The target was a bacterial pyridoxamine 5'-phosphate oxidase.

Target sequence: MGVATMTRAEREAFLAETRYGVLSVAREGRGPVSVPIWHRWDAEHGELRFTSGLYSKKGKALVAAGRASYTVHDPDLGRGRYVMVEGPVTYDEDFDIDVELIGVGKRYQGDERGEAYVRSTYMDGDKVLYHIVLWRIAAETWLSFDTAKLG

Starting minibinder: HREEIKKILEKILKEDIKELEEVRKEFKELHRQIEKAMKAVEKLLKKNGSEEAKKLLEILKAIKEAVEDEAEEIIDQQFFVEMALEQVKKA

Predicted complex (target, then binder):
Amino acid sequence: MGVATMTRAEREAFLAETRYGVLSVAREGRGPVSVPIWHRWDAEHGELRFTSGLYSKKGKALVAAGRASYTVHDPDLGRGRYVMVEGPVTYDEDFDIDVELIGVGKRYQGDERGEAYVRSTYMDGDKVLYHIVLWRIAAETWLSFDTAKLG
Amino acid sequence: HREEIKKILEKILKEDIKELEEVRKEFKELHRQIEKAMKAVEKLLKKNGSEEAKKLLEILKAIKEAVEDEAEEIIDQQFFVEMALEQVKKA
Repeated sequence: MGVATMTRAEREAFLAETRYGVLSVAREGRGPVSVPIWHRWDAEHGELRFTSGLYSKKGKALVAAGRASYTVHDPDLGRGRYVMVEGPVTYDEDFDIDVELIGVGKRYQGDERGEAYVRSTYMDGDKVLYHIVLWRIAAETWLSFDTAKLG
Repeated sequence: HREEIKKILEKILKEDIKELEEVRKEFKELHRQIEKAMKAVEKLLKKNGSEEAKKLLEILKAIKEAVEDEAEEIIDQQFFVEMALEQVKKA
């Protein structure tokens, strides 16, 4: 336990903010898939959630690995802090589109622009395209750091 | 000169976004066409259960999965270009 480690409340609050994080998924004999995603922290279930196609490059890696990590950092150079969460991965093909797809778009791009982006990009009418599923990382392992705790 | 370069970059990035939007429309239509073909083959399987229809369905599934993968790549590319445009506007 480092003196700069965040409390549970602090790391969950950090994940609940709108931040660009990096999903990392291990692969056999290759470097991991490491890609930015939009995320939603589900505090009720202790899960890091995001949507992506089941047969996308990241989706195939997730199925094969069964585990993933997700790291967000503060881009402010004057404040060194980050949170990483890691755990087993599952997915749901049937999910609340308003919460998990449209709602996340609204959070990252604003209500009108975010919904328009999601509908034009990932939907045809009410149908979700490209076999997009809801991915869940159950939060088992955490790593966190906040340089403000060192002073 | 800086404002002229900024305007040129904005124009280039906006044109790239427009081109990527057209490609996405084509992929949306292709995906629809593959799904229609799969439904027709599934209907044939219910009637006959032929080995040829089973093989065709497997091929169509593989093509559909490849289209879904590529569509996500194009969507990600457009998102990155849109982020670049926002950075140019801020500069």

All structures and mutation effects here were inferred by computational prediction, not measured.

The first step's variant, F27Y/K28P/A71R/D76F, showed far poorer predicted binding. No reliable complex emerged, so the new contacts were unknown. Binder Lys28 had hydrogen-bonded to the backbone of target Met123, and Ala71 had rested against target Tyr130. A helix-disrupting proline and a crowded arginine were both plausible culprits.

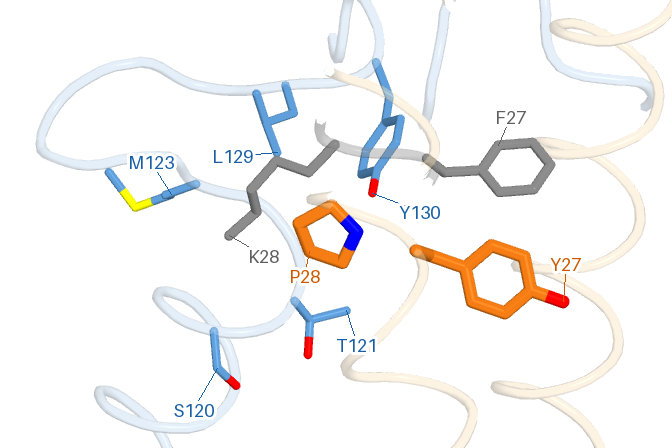
K28P and F27Y near target Met123, Leu129 and Tyr130, with old side chains gray, new ones orange and target residues blue. Only one of the repeated predictions is pictured each time, with dashes for its possible hydrogen bonds; the description keeps to bonds found in a majority of the models.

Now, when it came to E68L/D69R/F79V, predicted binding got much worse, again without a trustworthy pose. Binder Asp69 had formed salt bridges with target Lys57 and Lys60, which arginine would probably repel. Valine also offered less surface than Phe79 had presented to target Tyr20 and Trp38.

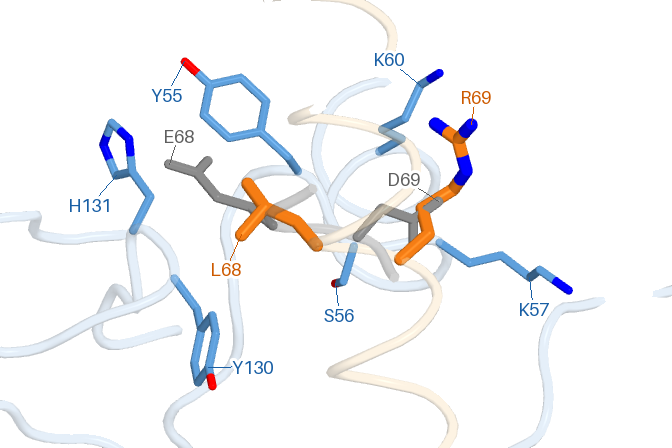
D69R and E68L near target Lys57, Lys60 and Tyr130.

Introducing D69E/E72F/I75M/F79Y into the binder lowered its predicted affinity. Phe72 lay against target Ile132 and Tyr130 but gave up glutamate's hydrogen bonds to target Ser52 and Gly53 and its salt bridge to Lys58. Glu69 held only target Lys60, while Met75 and Tyr79 kept their old partners. The lost polar contacts seemed the likeliest cost.

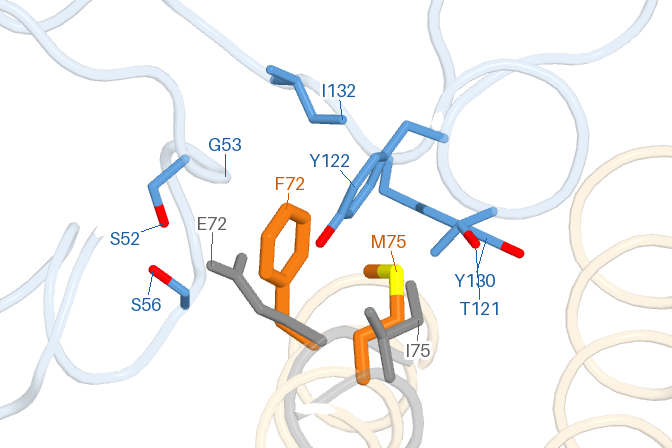
E72F and I75M among target Ser52, Gly53, Tyr122 and Tyr130.

The way I saw it, H31Y/F80Y was a gain for predicted binding, and it became the incumbent. Histidine had leaned on target Tyr130. Tyrosine also reached Leu129 and hydrogen-bonded to the target backbone at Tyr130 and His131. In the binder's second helix, Tyr80 met target Pro36, where phenylalanine had made no lasting contact. Either mutation could have helped.

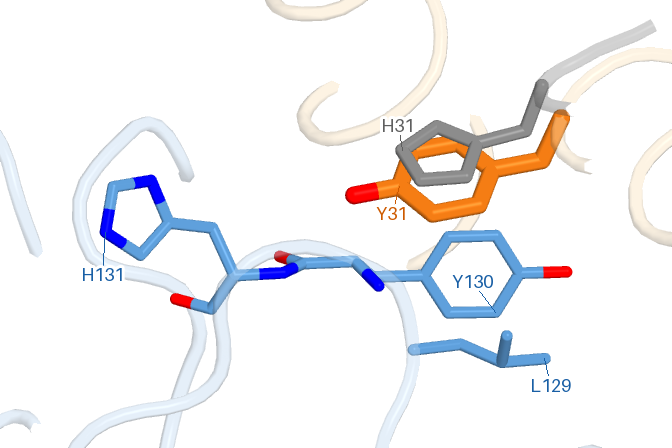
H31Y beside target Leu129, Tyr130 and His131.

The A71Y/E72L variant was predicted to bind worse than the incumbent. Tyr71 added a hydrogen bond to the backbone of target Thr121, but binder Ile75 lost touch with target Tyr130. Leu72 could make none of glutamate's bonds to target Ser52, Gly53, Ser56 and Lys58, again suggesting that this pocket preferred an acid to a hydrophobic group.

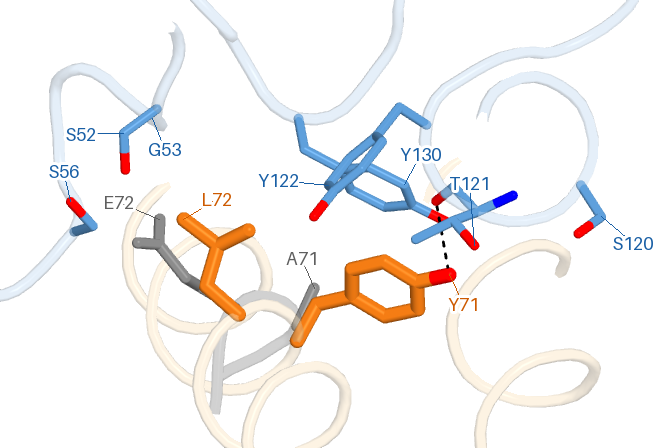
E72L and A71Y near target Ser52, Ser56, Thr121 and Tyr130.

The V23E/D69N/E73I/F79N variant showed essentially unchanged predicted binding, so the incumbent stayed. Binder positions 69 and 73 both surrendered salt bridges to target Lys57, although Asn69 still bonded to its backbone. Asn79 remained against target Trp38 and added a hydrogen bond to Tyr117, while binder Asp76 picked up target Lys58. Gains and losses may have cancelled. Position 23 stayed outside the interface.

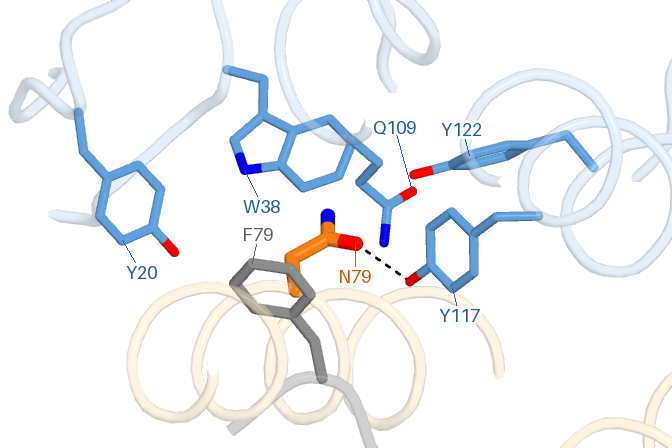
F79N near target Trp38, Tyr117 and Tyr122.

With R32L/E72D/F79N, predicted binding got better, and all three mutations were carried forward. Asp72 kept glutamate's whole polar network on a shorter side chain, and binder Asp76 paired with target Lys58. Asn79 hydrogen-bonded to both target Tyr117 and Tyr122, which phenylalanine could not do. Leu32 still touched target Asp124 but lacked arginine's salt bridge. The new bonds were an appealing explanation, though no mutation was tested alone.

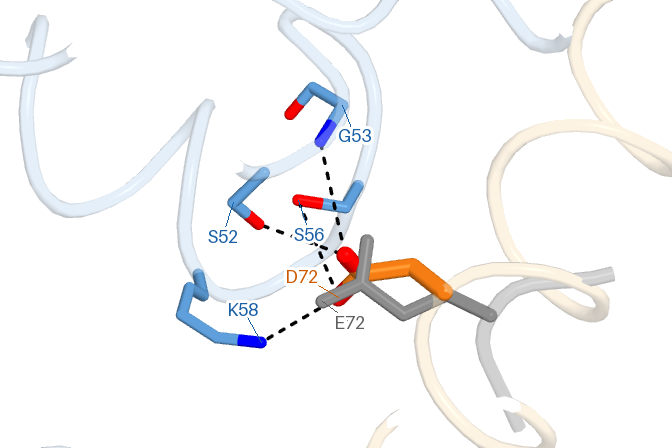
E72D among target Ser52, Gly53, Ser56 and Lys58.

Introducing F27L/E82D left predicted affinity about level, and neither was kept. Binder position 27 only grazed target Tyr130 either way. Asp82 stopped touching target Tyr117 but preserved glutamate's hydrogen bond to Gln109 and salt bridge to Arg113, so either acid apparently sufficed.

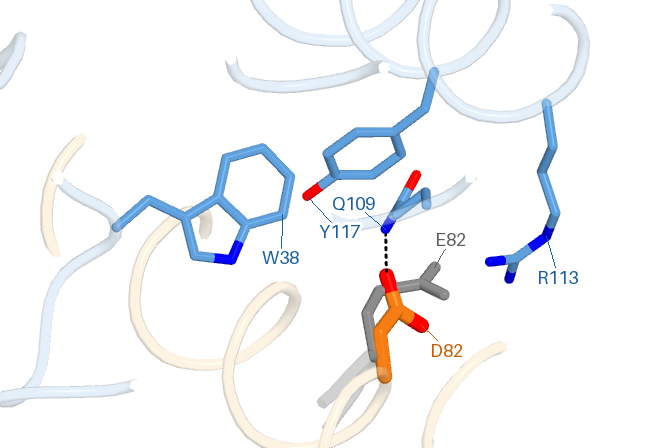
E82D near target Gln109, Arg113 and Tyr117.

I read E68K/D76E/Q78E as a large loss for predicted binding. Lengthening the acid at binder position 76 broke its salt bridge to target Lys58, and Glu78 largely withdrew from target Tyr117. Lys68 still lay against target Tyr130, but it brought positive charge toward a lysine-rich part of the target, which may have added to the damage.

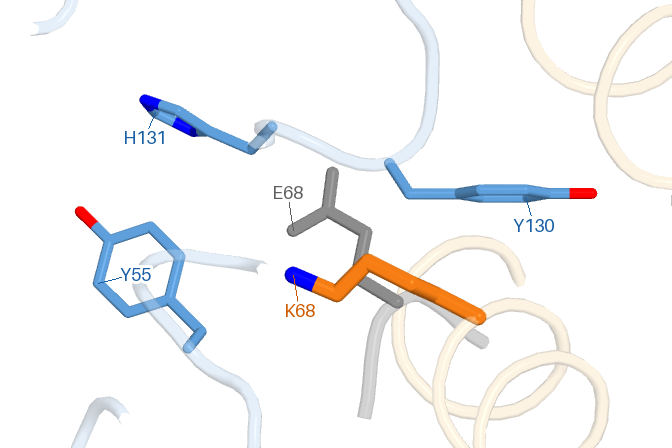
E68K near target Tyr55, Tyr130 and His131.

The K28R/I75L/E82K variant was predicted to bind about as well, leaving the incumbent in place. Arg28 lost hydrogen bonds to target Ser120 and Tyr130 but gained a salt bridge to Asp124. Leu75 touched the same target residues as isoleucine: Thr121, Tyr122 and Tyr130. Lys82 gave up the bonds to target Gln109 and Arg113, suggesting that they were dispensable or compensated for.

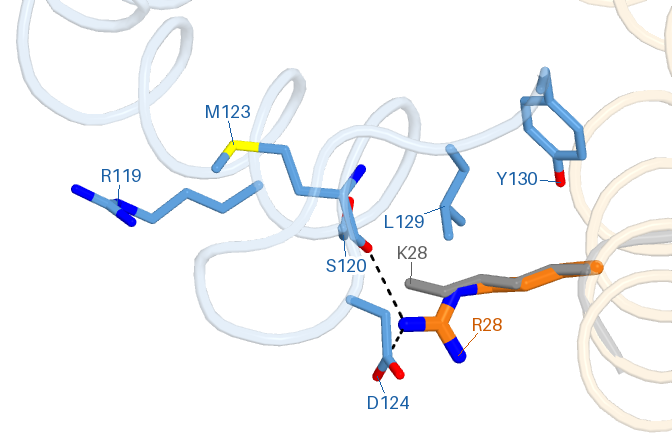
K28R near target Ser120, Met123 and Asp124.

The Y31H/E35D/N79D/E82D variant showed far poorer predicted binding. Returning to histidine removed binder Tyr31's hydrogen bond to the backbone of target Tyr130. Asp79 still bonded to both target tyrosines but left Trp38, and placing a charge among aromatic rings may have been costly. Asp35 kept its salt bridge to target Lys127, and E82D had been tolerated earlier, so I suspected positions 31 and 79.

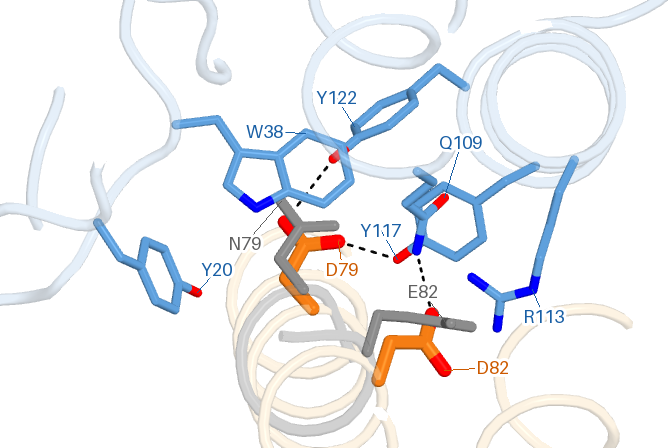
N79D and E82D near target Trp38, Arg113, Tyr117 and Tyr122.

As for Y31N/D69G/D72T/N79H, predicted binding got much worse. Asn31 retained only a contact with target Tyr130, Gly69 let go of target Lys57, and Thr72 abandoned the pocket formed by target Ser52, Gly53, Ser56 and Lys58. His79 exchanged the bonds to the target tyrosines for one to Trp38. With so many contacts disturbed together, I could not single out a cause.

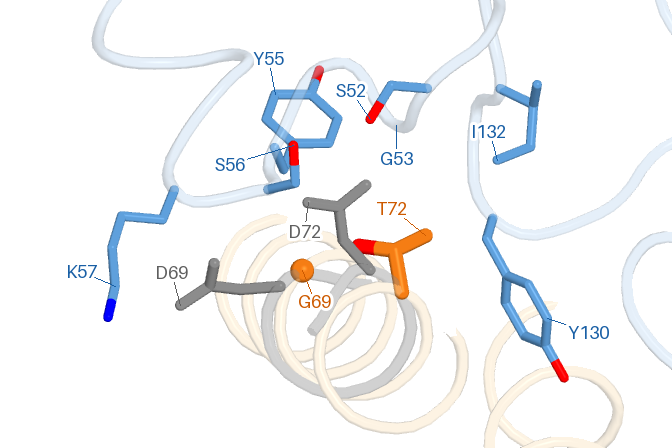
D72T and D69G near target Ser52, Ser56 and Lys57.

Introducing Q78Y/E82D/M83F/Q86-position mutation E86Q raised predicted affinity, making this variant the incumbent. Tyr78 replaced glutamine against target Tyr117, and Phe83 met target Tyr20 and Tyr108, though it lost methionine's contact with Trp38. Asp82 held target Gln109 and Arg113, while position 86 stayed peripheral. Rings settling against rings plausibly helped, but their contributions were not separated.

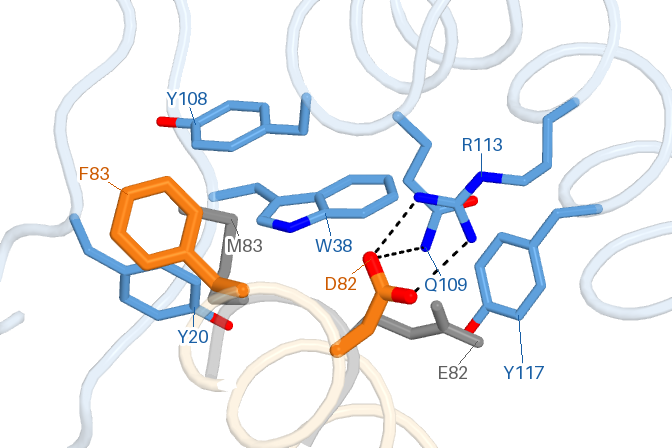
E82D and M83F near target Tyr20, Tyr108, Gln109 and Arg113.

To my eye, K28A/Y31E/E68I was a large loss for predicted binding. Alanine could not reproduce binder Lys28's bonds to the backbone of target Ser120 and Met123, or its contact with Leu129. Glu31 kept tyrosine's partners, though without a ring to cover them. Ile68 stayed on target Tyr130 and added Tyr55. The truncated lysine was the most visible loss.

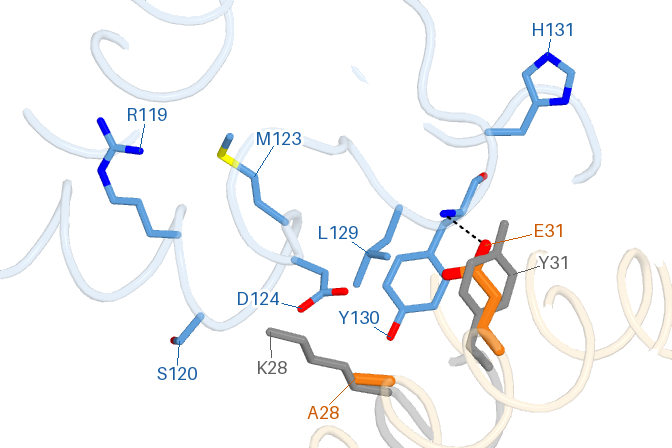
K28A and Y31E near target Ser120, Met123, Leu129 and Tyr130.

The F27L/K54R/D69N variant was predicted to bind about as well and was not adopted. Binder positions 27 and 54 made little or no target contact. Asn69 dropped the salt bridge but still touched target Ser56 and bonded to the backbone of Lys57, hinting that this fit mattered more than the charge.

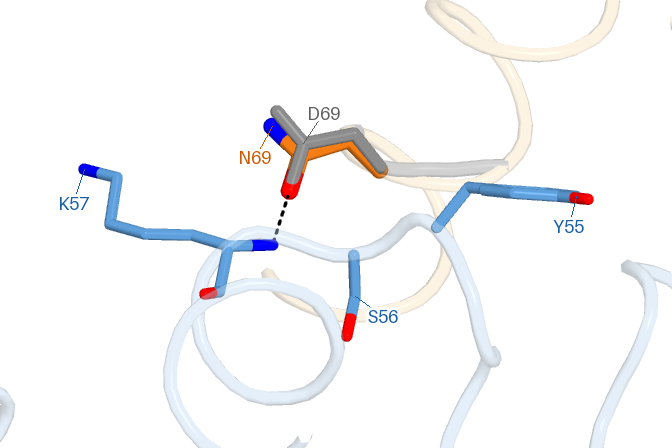
D69N beside target Ser56 and Lys57.

The V23E/R24M/K89Q variant showed roughly unchanged predicted binding, and the incumbent remained. Met24 lost arginine's hydrogen bond to target Thr121 but still lay along Thr121 and Tyr117, so a long side chain seemed enough. Binder positions 23 and 89 had no persistent partners.

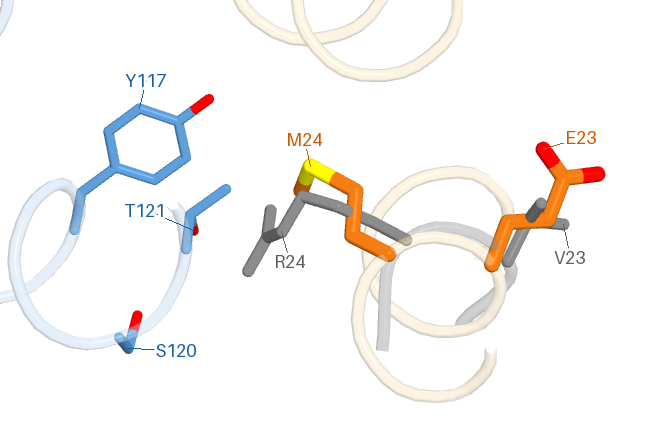
R24M and V23E near target Tyr117 and Thr121.

When it came to R24D/D69Y/Q86L, predicted binding got much worse. The short Asp24 left target Tyr117 and only brushed Thr121. Tyr69 rested on target Ser56 and Lys57 without aspartate's hydrogen bond or salt bridge, and Leu86 lost an already faint contact. Binder Asn79 also lost its bond to target Tyr122, suggesting that the disturbance spread.

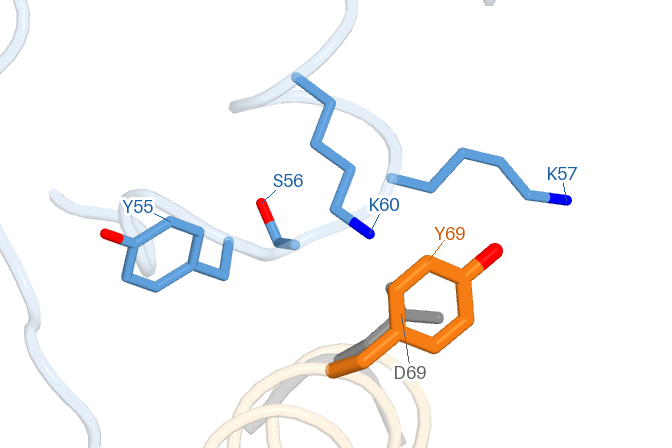
D69Y near target Ser56, Lys57 and Lys60.

The best design was therefore the incumbent from the thirteenth step, carrying H31Y, R32L, E72D, Q78Y, F79N, F80Y, E82D, M83F and E86Q. It was predicted to bind far better than the starting design, with a confidently modelled interface.

Final sequence: HREEIKKILEKILKEDIKELEEVRKEFKELYLQIEKAMKAVEKLLKKNGSEEAKKLLEILKAIKEAVEDEADEIIDQYNYVDFALQQVKKA

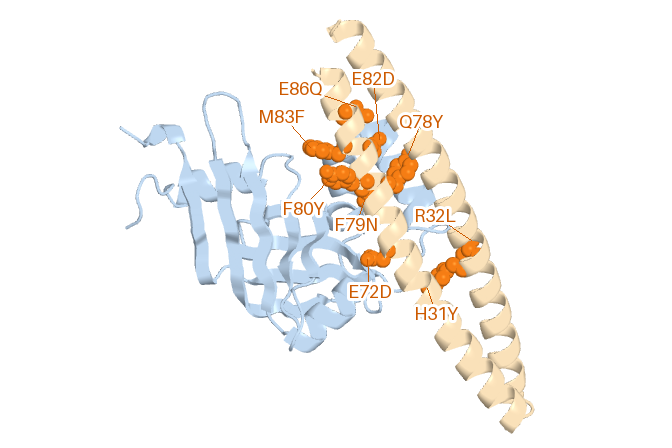
The final complex, with the target pale blue, the binder pale orange and side chains that differ from the start as orange spheres.

What did this target want? Bearing in mind that mutations always came in groups, the predictions favored short acids at binder positions 72 and 76, facing target Lys58 and the neighboring serines, and aspartate or asparagine at 69. Around target Leu129 and Tyr130, they favored tyrosine at 31, lysine or arginine at 28, and the original Glu68 and Ala71. Position 75 suited isoleucine or leucine, and 24 a long side chain such as arginine or methionine. On the target's aromatic patch, they favored a neutral asparagine at 79, bonding to Tyr117 and Tyr122, flanked by rings at 78, 80 and 83. Position 82 was more forgiving.

The changes to avoid, judging by the variants predicted to bind worse, were losing the acid at 72, adding bulk at 69 or 71, placing positive charge at 68 or 69, shortening 24 or 28 sharply, and giving up Tyr31 or Asn79.